Scientist: The target is ZntR, a bacterial helix-turn-helix transcriptional regulator. The site is mostly helical, with a few loop residues, and mixes hydrophobic and charged side chains.

The target sequence is: MFSIGEMSRRTGVKVATIRYYEGMGLIAPEGRTEGNQRRYDLAGLKRLGFIRHARDLGLPLDTIRALAALEDHDPAAHDEIHAIAQDHLKDIRDRIKRLRRLETELKRIADACDAREGAPCRILHAFGDHDQCGGAH

The starting minibinder, 69 residues long, is: GIYDPSNFDPWEGARVGQRILEDNARYLPENPGKFSLRTIKRMLQEFIEDAQELIRAYEAVDAQVAAPL

What kind of evidence is there?

Colleague: Every structure and binding effect here is computed, and none is measured in an experiment.

Scientist: The first candidate is L21→Q + L28→V, in the binder's first helix. The start has no reliable placement on the target, so the leucines' contacts are unknown. What happens?

Colleague: Predicted binding is weaker. The placement remains uncertain, so contacts cannot explain why.

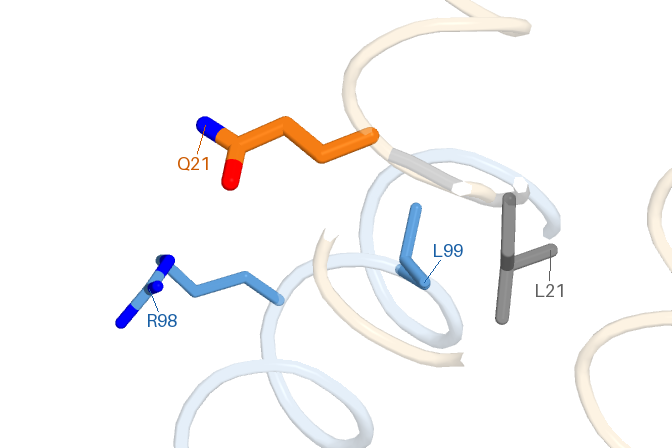
L21→Q near target R98 and L99, with the old binder overlaid on the new pose, the old side chain gray, the new one orange and target residues blue. Each close-up shows one of several predicted models, with close polar atoms joined by dashes; the discussion ignores those that don't recur across predictions.

Scientist: What about F35→L, shrinking a binder loop residue whose partners are also unknown?

Colleague: That is a predicted loss, again without a dependable pose to interpret.

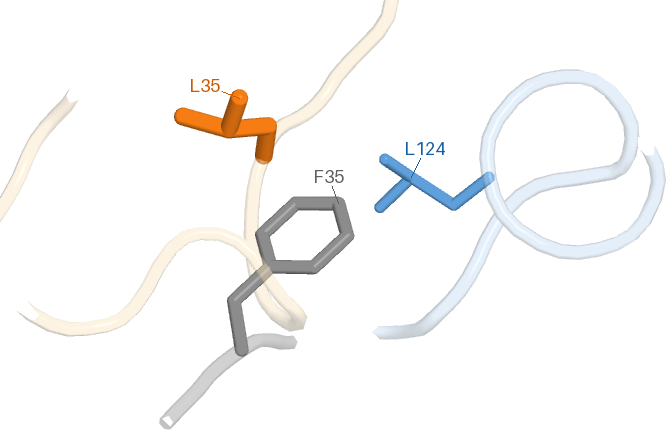
F35→L near target L124, with the old binder overlaid on the new pose.

Scientist: And L28→V + I55→W, one in each binder helix, neither with known contacts?

Colleague: Binding is predicted to weaken, and the pose is still unresolved. The start remains the current lead.

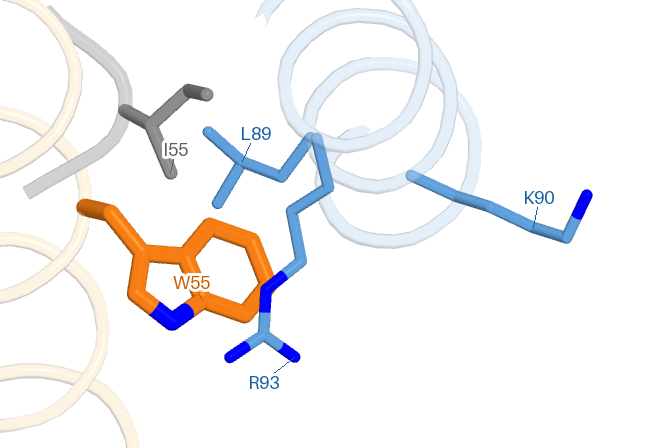
I55→W near target L89, K90 and R93, with the old binder overlaid on the new pose.

Scientist: P29→R + D62→E also changes both helices at positions with unknown partners. How does it fare?

Colleague: It brings a large predicted gain and becomes the current lead. The binder now has a credible pose: R29 rests against target F127, while E62 touches target L89 and forms a salt bridge with R93. Removing proline may steady the first helix, and glutamate reaches farther than aspartate, but neither mutation can take the credit alone.

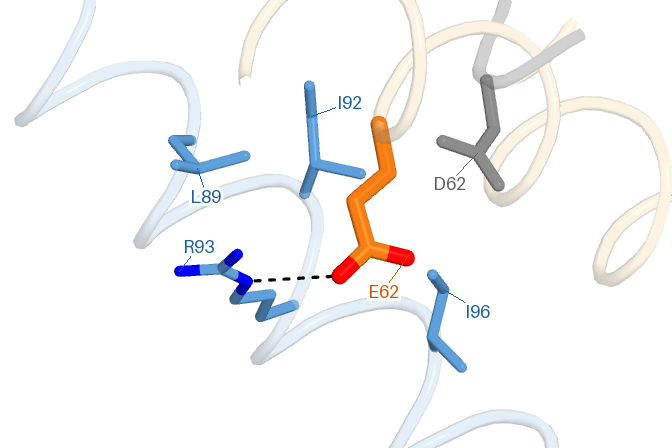
D62→E with target L89, I92, R93 and I96.

Scientist: Next is L37→K + L69→Y. In the second helix, L37 lies against target I123, while terminal L69 grazes target H53, L57 and H82.

Colleague: Predicted binding is about the same, so neither is kept. K37 meets target C113 and hydrogen-bonds to the R116 backbone, and Y69 bonds to the backbone of target G49. The binder shifts and its D9 loses a salt bridge to target R55, perhaps offsetting the new bonds.

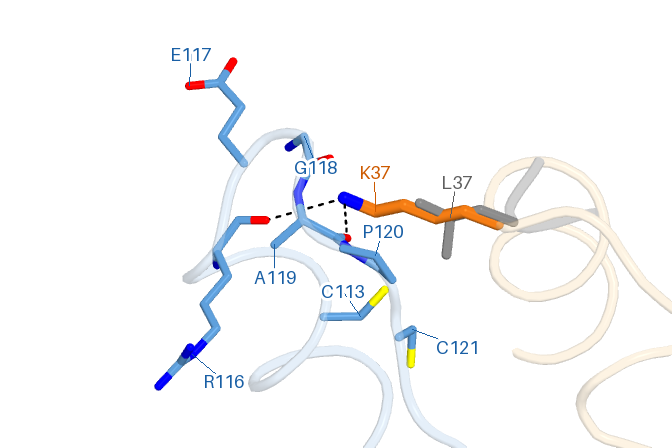
L37→K with target C113, R116, E117, G118, A119, P120 and C121, the old binder overlaid on the new pose.

Scientist: What of D4→E + P10→I, in the binder's opening loop, where neither residue consistently touches the target?

Colleague: The prediction hardly moves, and the current lead stays. E4 reaches target K14 and binder Y3 meets target Y20, but I10 finds no lasting partner. Extra contacts need not mean stronger predicted binding.

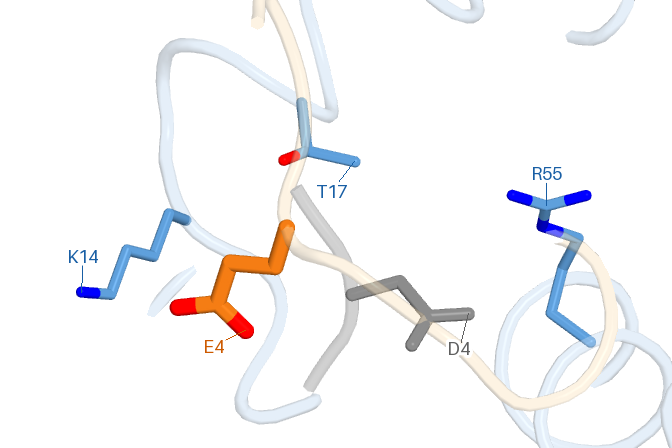
D4→E with target K14, T17 and R55.

Scientist: W11→F + V61→A trims both helices. W11 sits against target P60, H88, D91, I92 and R95, and V61 against I92. Does their size matter?

Colleague: Predicted binding is essentially unchanged, and the pair is set aside. F11 settles against target L57, G58 and I92, while A61 only brushes I92. This patch seems able to accommodate a smaller ring.

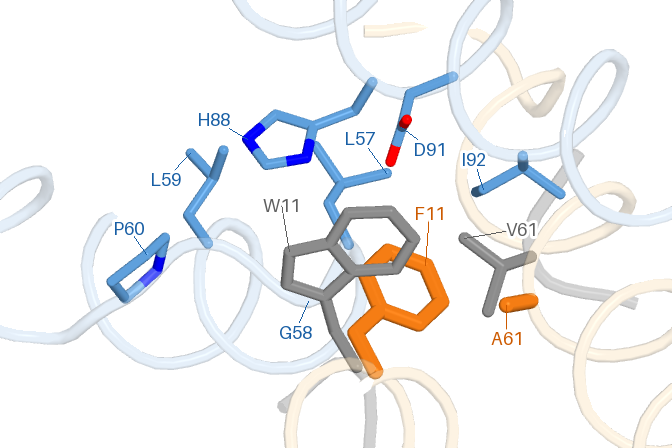
W11→F + V61→A with target L57, G58, L59, P60, H88, D91 and I92.

Scientist: How about L44→F + F47→L in the second helix? L44 contacts target I109 and A110, and F47 contacts target L106.

Colleague: The predicted loss is large, and the binder can no longer be placed reliably. Both positions remain hydrophobic, so shape probably matters here. A ring at 44 may crowd the target, or leucine at 47 may leave a gap.

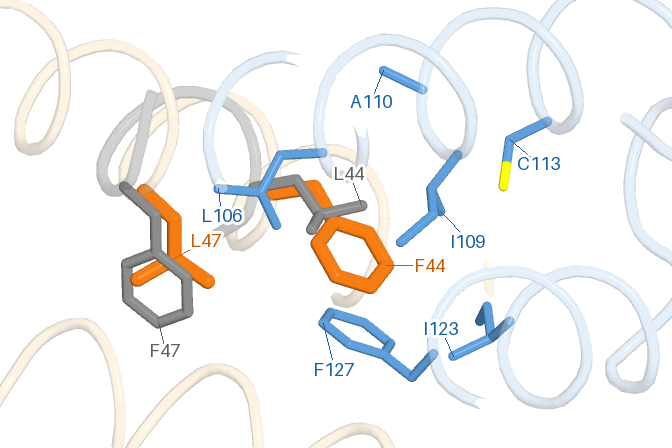
L44→F + F47→L with target L106, I109, A110, C113, I123 and F127.

Scientist: Consider E30→R + E62→F. E30, in the first helix, has no regular partner, while E62 touches target L89 and pairs with R93.

Colleague: Predicted binding holds level, leaving the current lead in place. R30 stays unengaged, and F62 lies against target L89, I92 and R93. The salt bridge at 62 goes, as does one between binder K41 and target D114, so the ring's packing may be compensating.

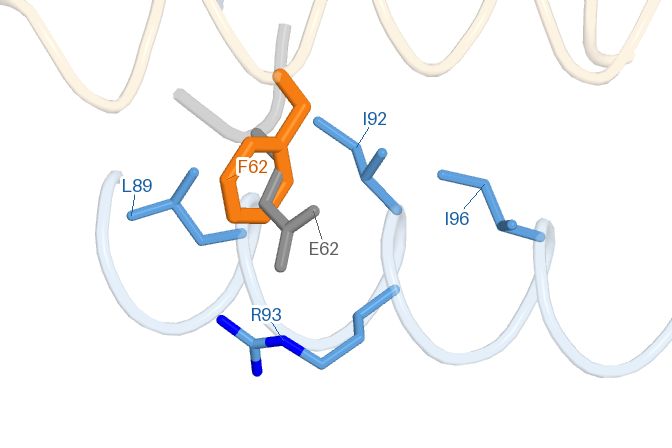
E62→F with target L89, I92, R93 and I96.

Scientist: What does F8→P do? That phenylalanine in the opening loop makes no lasting target contact.

Colleague: Predicted binding is stronger, and this becomes the current lead. P8 nestles against target T17, Y20 and Y21, with a hydrogen bond from its backbone to Y21. Binder P10 gains target R55, and W11 trades target H88 and I92 for G58 and a bond to the D56 backbone, though binder D9 loses its salt bridge. Proline restricts the backbone, which may hold the loop in a shape that fits.

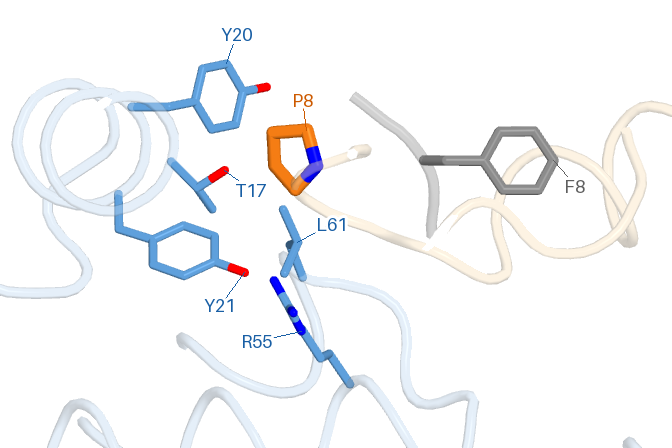
F8→P with target T17, Y20, Y21, R55 and L61, the old binder overlaid on the new pose.

Scientist: A66→I + P68→A changes the end of the second helix. A66 touches target L89, and P68 has no stable partner. What follows?

Colleague: A predicted gain, so both mutations join the current lead. I66 keeps the L89 contact and A68 reaches target L57, although binder E62 loses its packing against target R93. Isoleucine may cover the leucine better, and alanine may regularize the helix end, but their contributions are not separated.

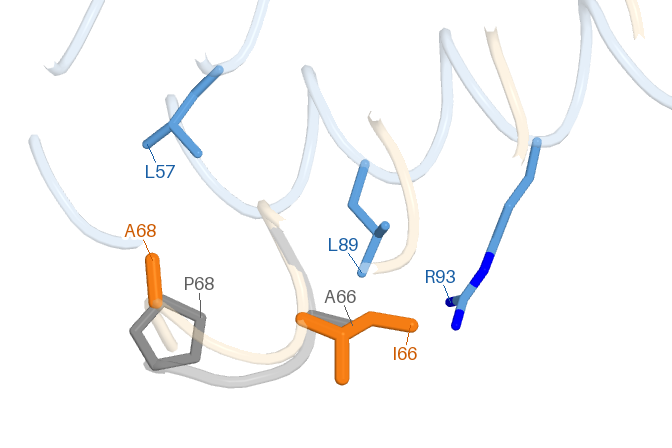
A66→I + P68→A with target L57, L89 and R93.

Scientist: Now P8→F + Q18→E. P8 contacts target T17, Y20 and Y21. Q18, in the first helix, lies against target R95 and L99 and hydrogen-bonds to R95's side chain and backbone.

Colleague: Predicted binding is much weaker. E18 forms salt bridges with target R95 and R98, but F8 has no firm contact, and binder P5, S6 and D9 lose target R55, K14 and L61, respectively. The loop's release plausibly outweighs the new charge pairs.

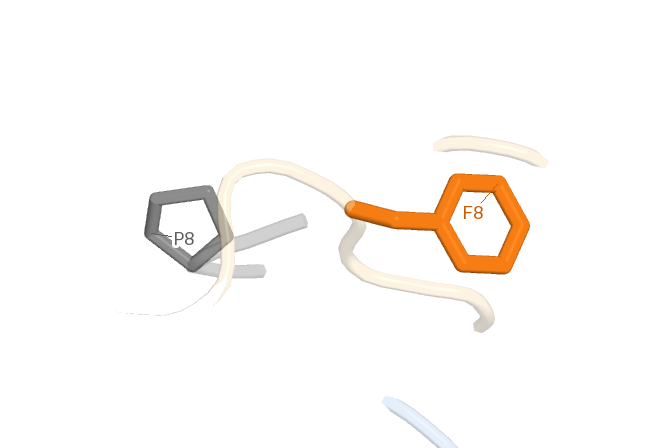
P8→F, with the old binder overlaid on the new pose and no target residue near enough to draw.

Scientist: And P8→F + Q64→E? P8 has those same partners, while Q64 in the second helix skims target D56 and L57.

Colleague: This gives a large predicted loss. F8 only grazes target R55, E64 has no consistent partner, and binder P5, S6 and P10 lose contacts. Binder R15 also comes close to the like-charged target R95. The disturbed loop is again a likely cause.

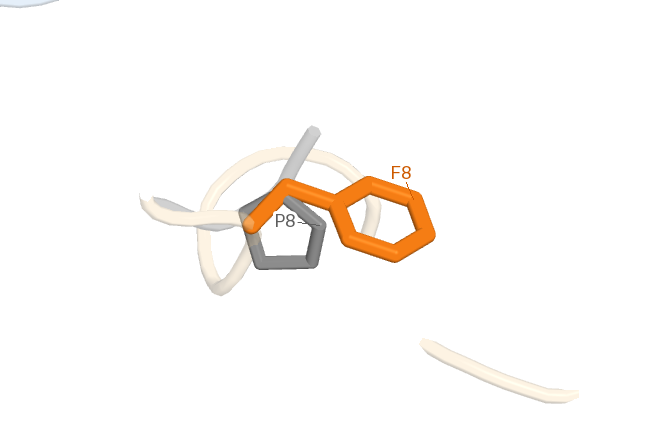
P8→F, with the old binder overlaid on the new pose and no target residue within drawing range.

Scientist: What about Y58→N alone? This second-helix tyrosine hydrogen-bonds to target R95 and lies across R95, I96 and L99.

Colleague: Predicted binding weakens. N58 still bonds to R95 and touches I96, but the packing against R95 and L99 goes, along with some contacts around the binder's opening loop. A hydrogen bond apparently cannot stand in for the ring's broad surface.

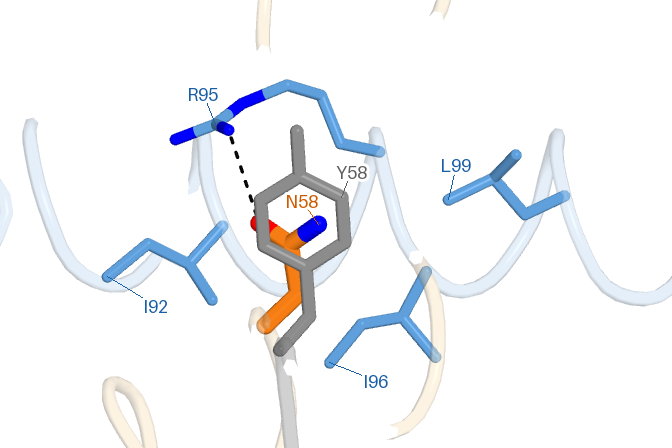
Y58→N with target I92, R95, I96 and L99.

Scientist: Y3→F + P8→R changes the opening loop. Y3 hydrogen-bonds to target D56, and P8 sits on target T17, Y20 and Y21. How does that compare?

Colleague: Binding is predicted to be far weaker. F3 lacks the hydroxyl and loses its hold. R8 touches target Y20 and bonds through its backbone to R55, but binder P5, W11 and R15 lose hydrogen bonds. Either mutation could contribute.

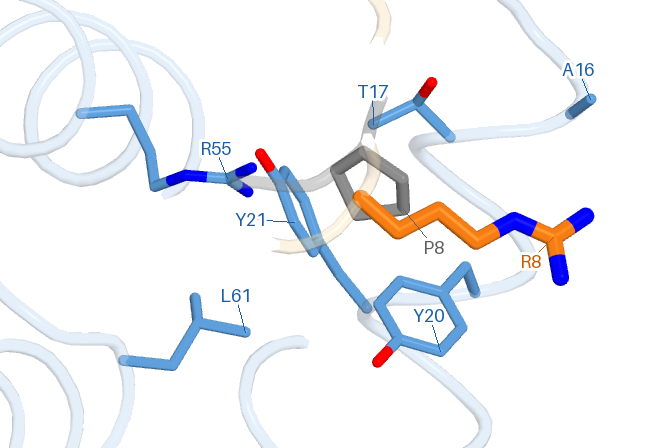
P8→R with target A16, T17, Y20, Y21, R55 and L61.

Scientist: Take P8→F + R15→M. P8 occupies that tyrosine patch, while R15, in the first helix, bonds to the backbone of target G58 and leans on R95.

Colleague: The result is a predicted loss. M15 keeps the R95 contact without the hydrogen bond, F8 merely brushes target R55, and binder S6, D9 and P10 lose their partners. That fits a loop that depends on proline, though the two mutations act together here.

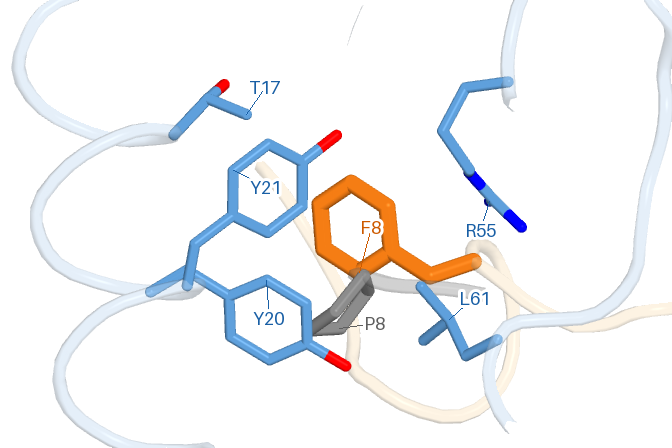
P8→F with target T17, Y20, Y21, R55 and L61.

Scientist: How does K41→R + I55→M fare in the second helix? K41 touches target C113, and I55 touches target L99 and R100.

Colleague: There is no appreciable predicted change, so neither carries forward. Both keep those contacts, with R41 adding a bond to the C113 backbone and M55 reaching target E103. These positions seem to tolerate similar chemistry.

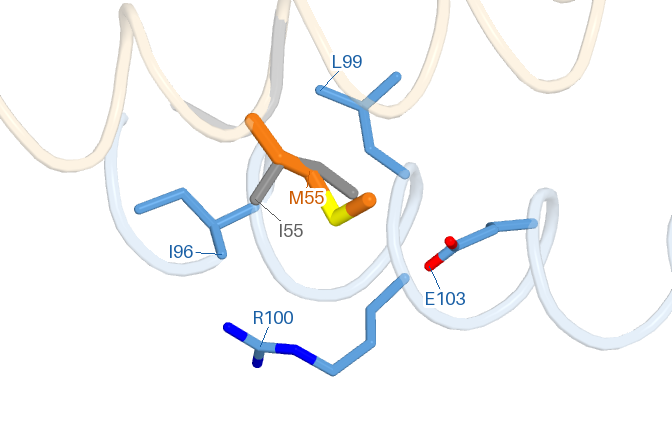
I55→M with target I96, L99, R100 and E103.

Scientist: And E22→R + I48→V? E22, in the first helix, forms a salt bridge with target R98. I48, in the second, rests on target L106 and K107.

Colleague: Predicted binding is comparable, and the current lead stands. V48 keeps both partners, while R22 gives up the bridge and just skims target L102. Binder P5 and A25 also lose contacts. The bridge appears dispensable, but the contacts do not explain why these losses cost so little.

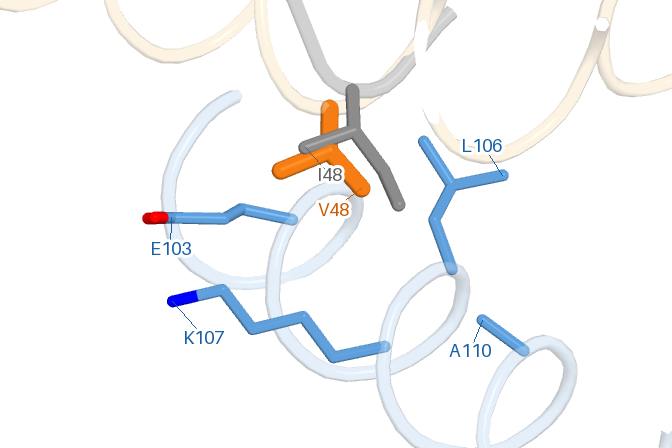
I48→V with target E103, L106, K107 and A110.

Scientist: What does P8→F do by itself, replacing the proline that contacts target T17, Y20 and Y21?

Colleague: It causes a large predicted loss. F8 scarcely reaches target R55, and binder P5, S6 and D9 lose contacts, even though D9 regains its salt bridge to R55. This mutation alone could account for the losses in the pairs containing it. Why the pair with R15→M suffers less is unclear.

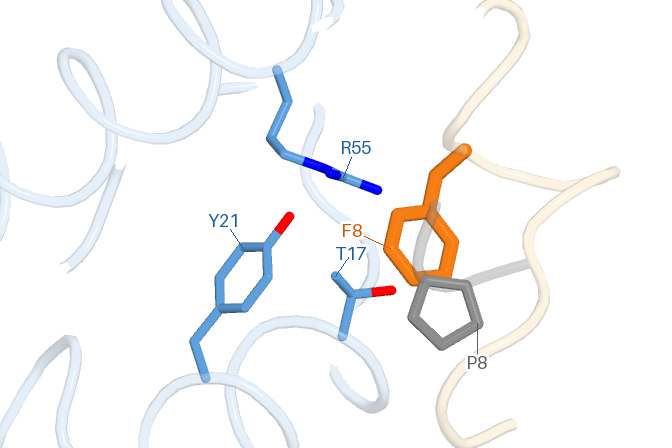
P8→F with target T17, Y21 and R55, the old binder overlaid on the new pose.

Scientist: Which design is best overall?

Colleague: The one carrying F8→P + P29→R + D62→E + A66→I + P68→A. Its predicted binding is far stronger than the start's, and its interface is modelled with confidence.

Its sequence is: GIYDPSNPDPWEGARVGQRILEDNARYLRENPGKFSLRTIKRMLQEFIEDAQELIRAYEAVEAQVIAAL

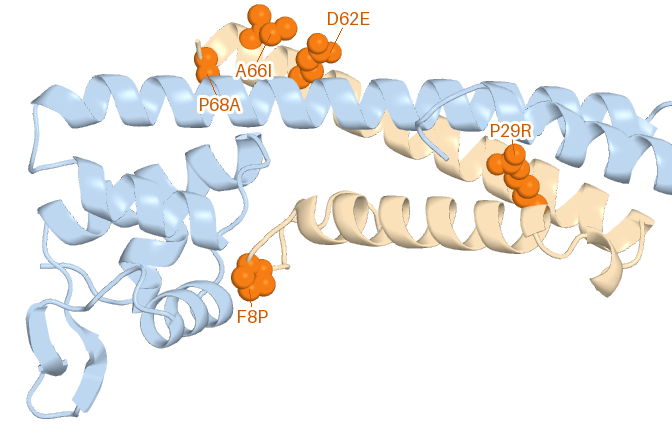
The whole final complex, with the target pale blue, the binder pale orange and side chains that differ from the start as orange spheres.

Scientist: So what does this target want from a binder?

Colleague: The predictions favor a well-fitted hydrophobic face along the target's helical stretch from L89 to A110. On the binder, that means leucine at 44 with phenylalanine at 47, and a broad side chain such as tyrosine at 58. They also favor proline at 8, against target T17, Y20 and Y21.

Two pairs are supported only as pairs. Binder R29 and E62 meet target F127 and R93, respectively, and binder I66 and A68 meet target L89 and L57. Each pair also removes a proline from a helix.

The predictions argue against phenylalanine or arginine at binder position 8, asparagine at 58, and exchanging the side chains at 44 and 47. An extra hydrogen bond or salt bridge often brings no predicted gain, so the loop's shape and the hydrophobic fit deserve priority.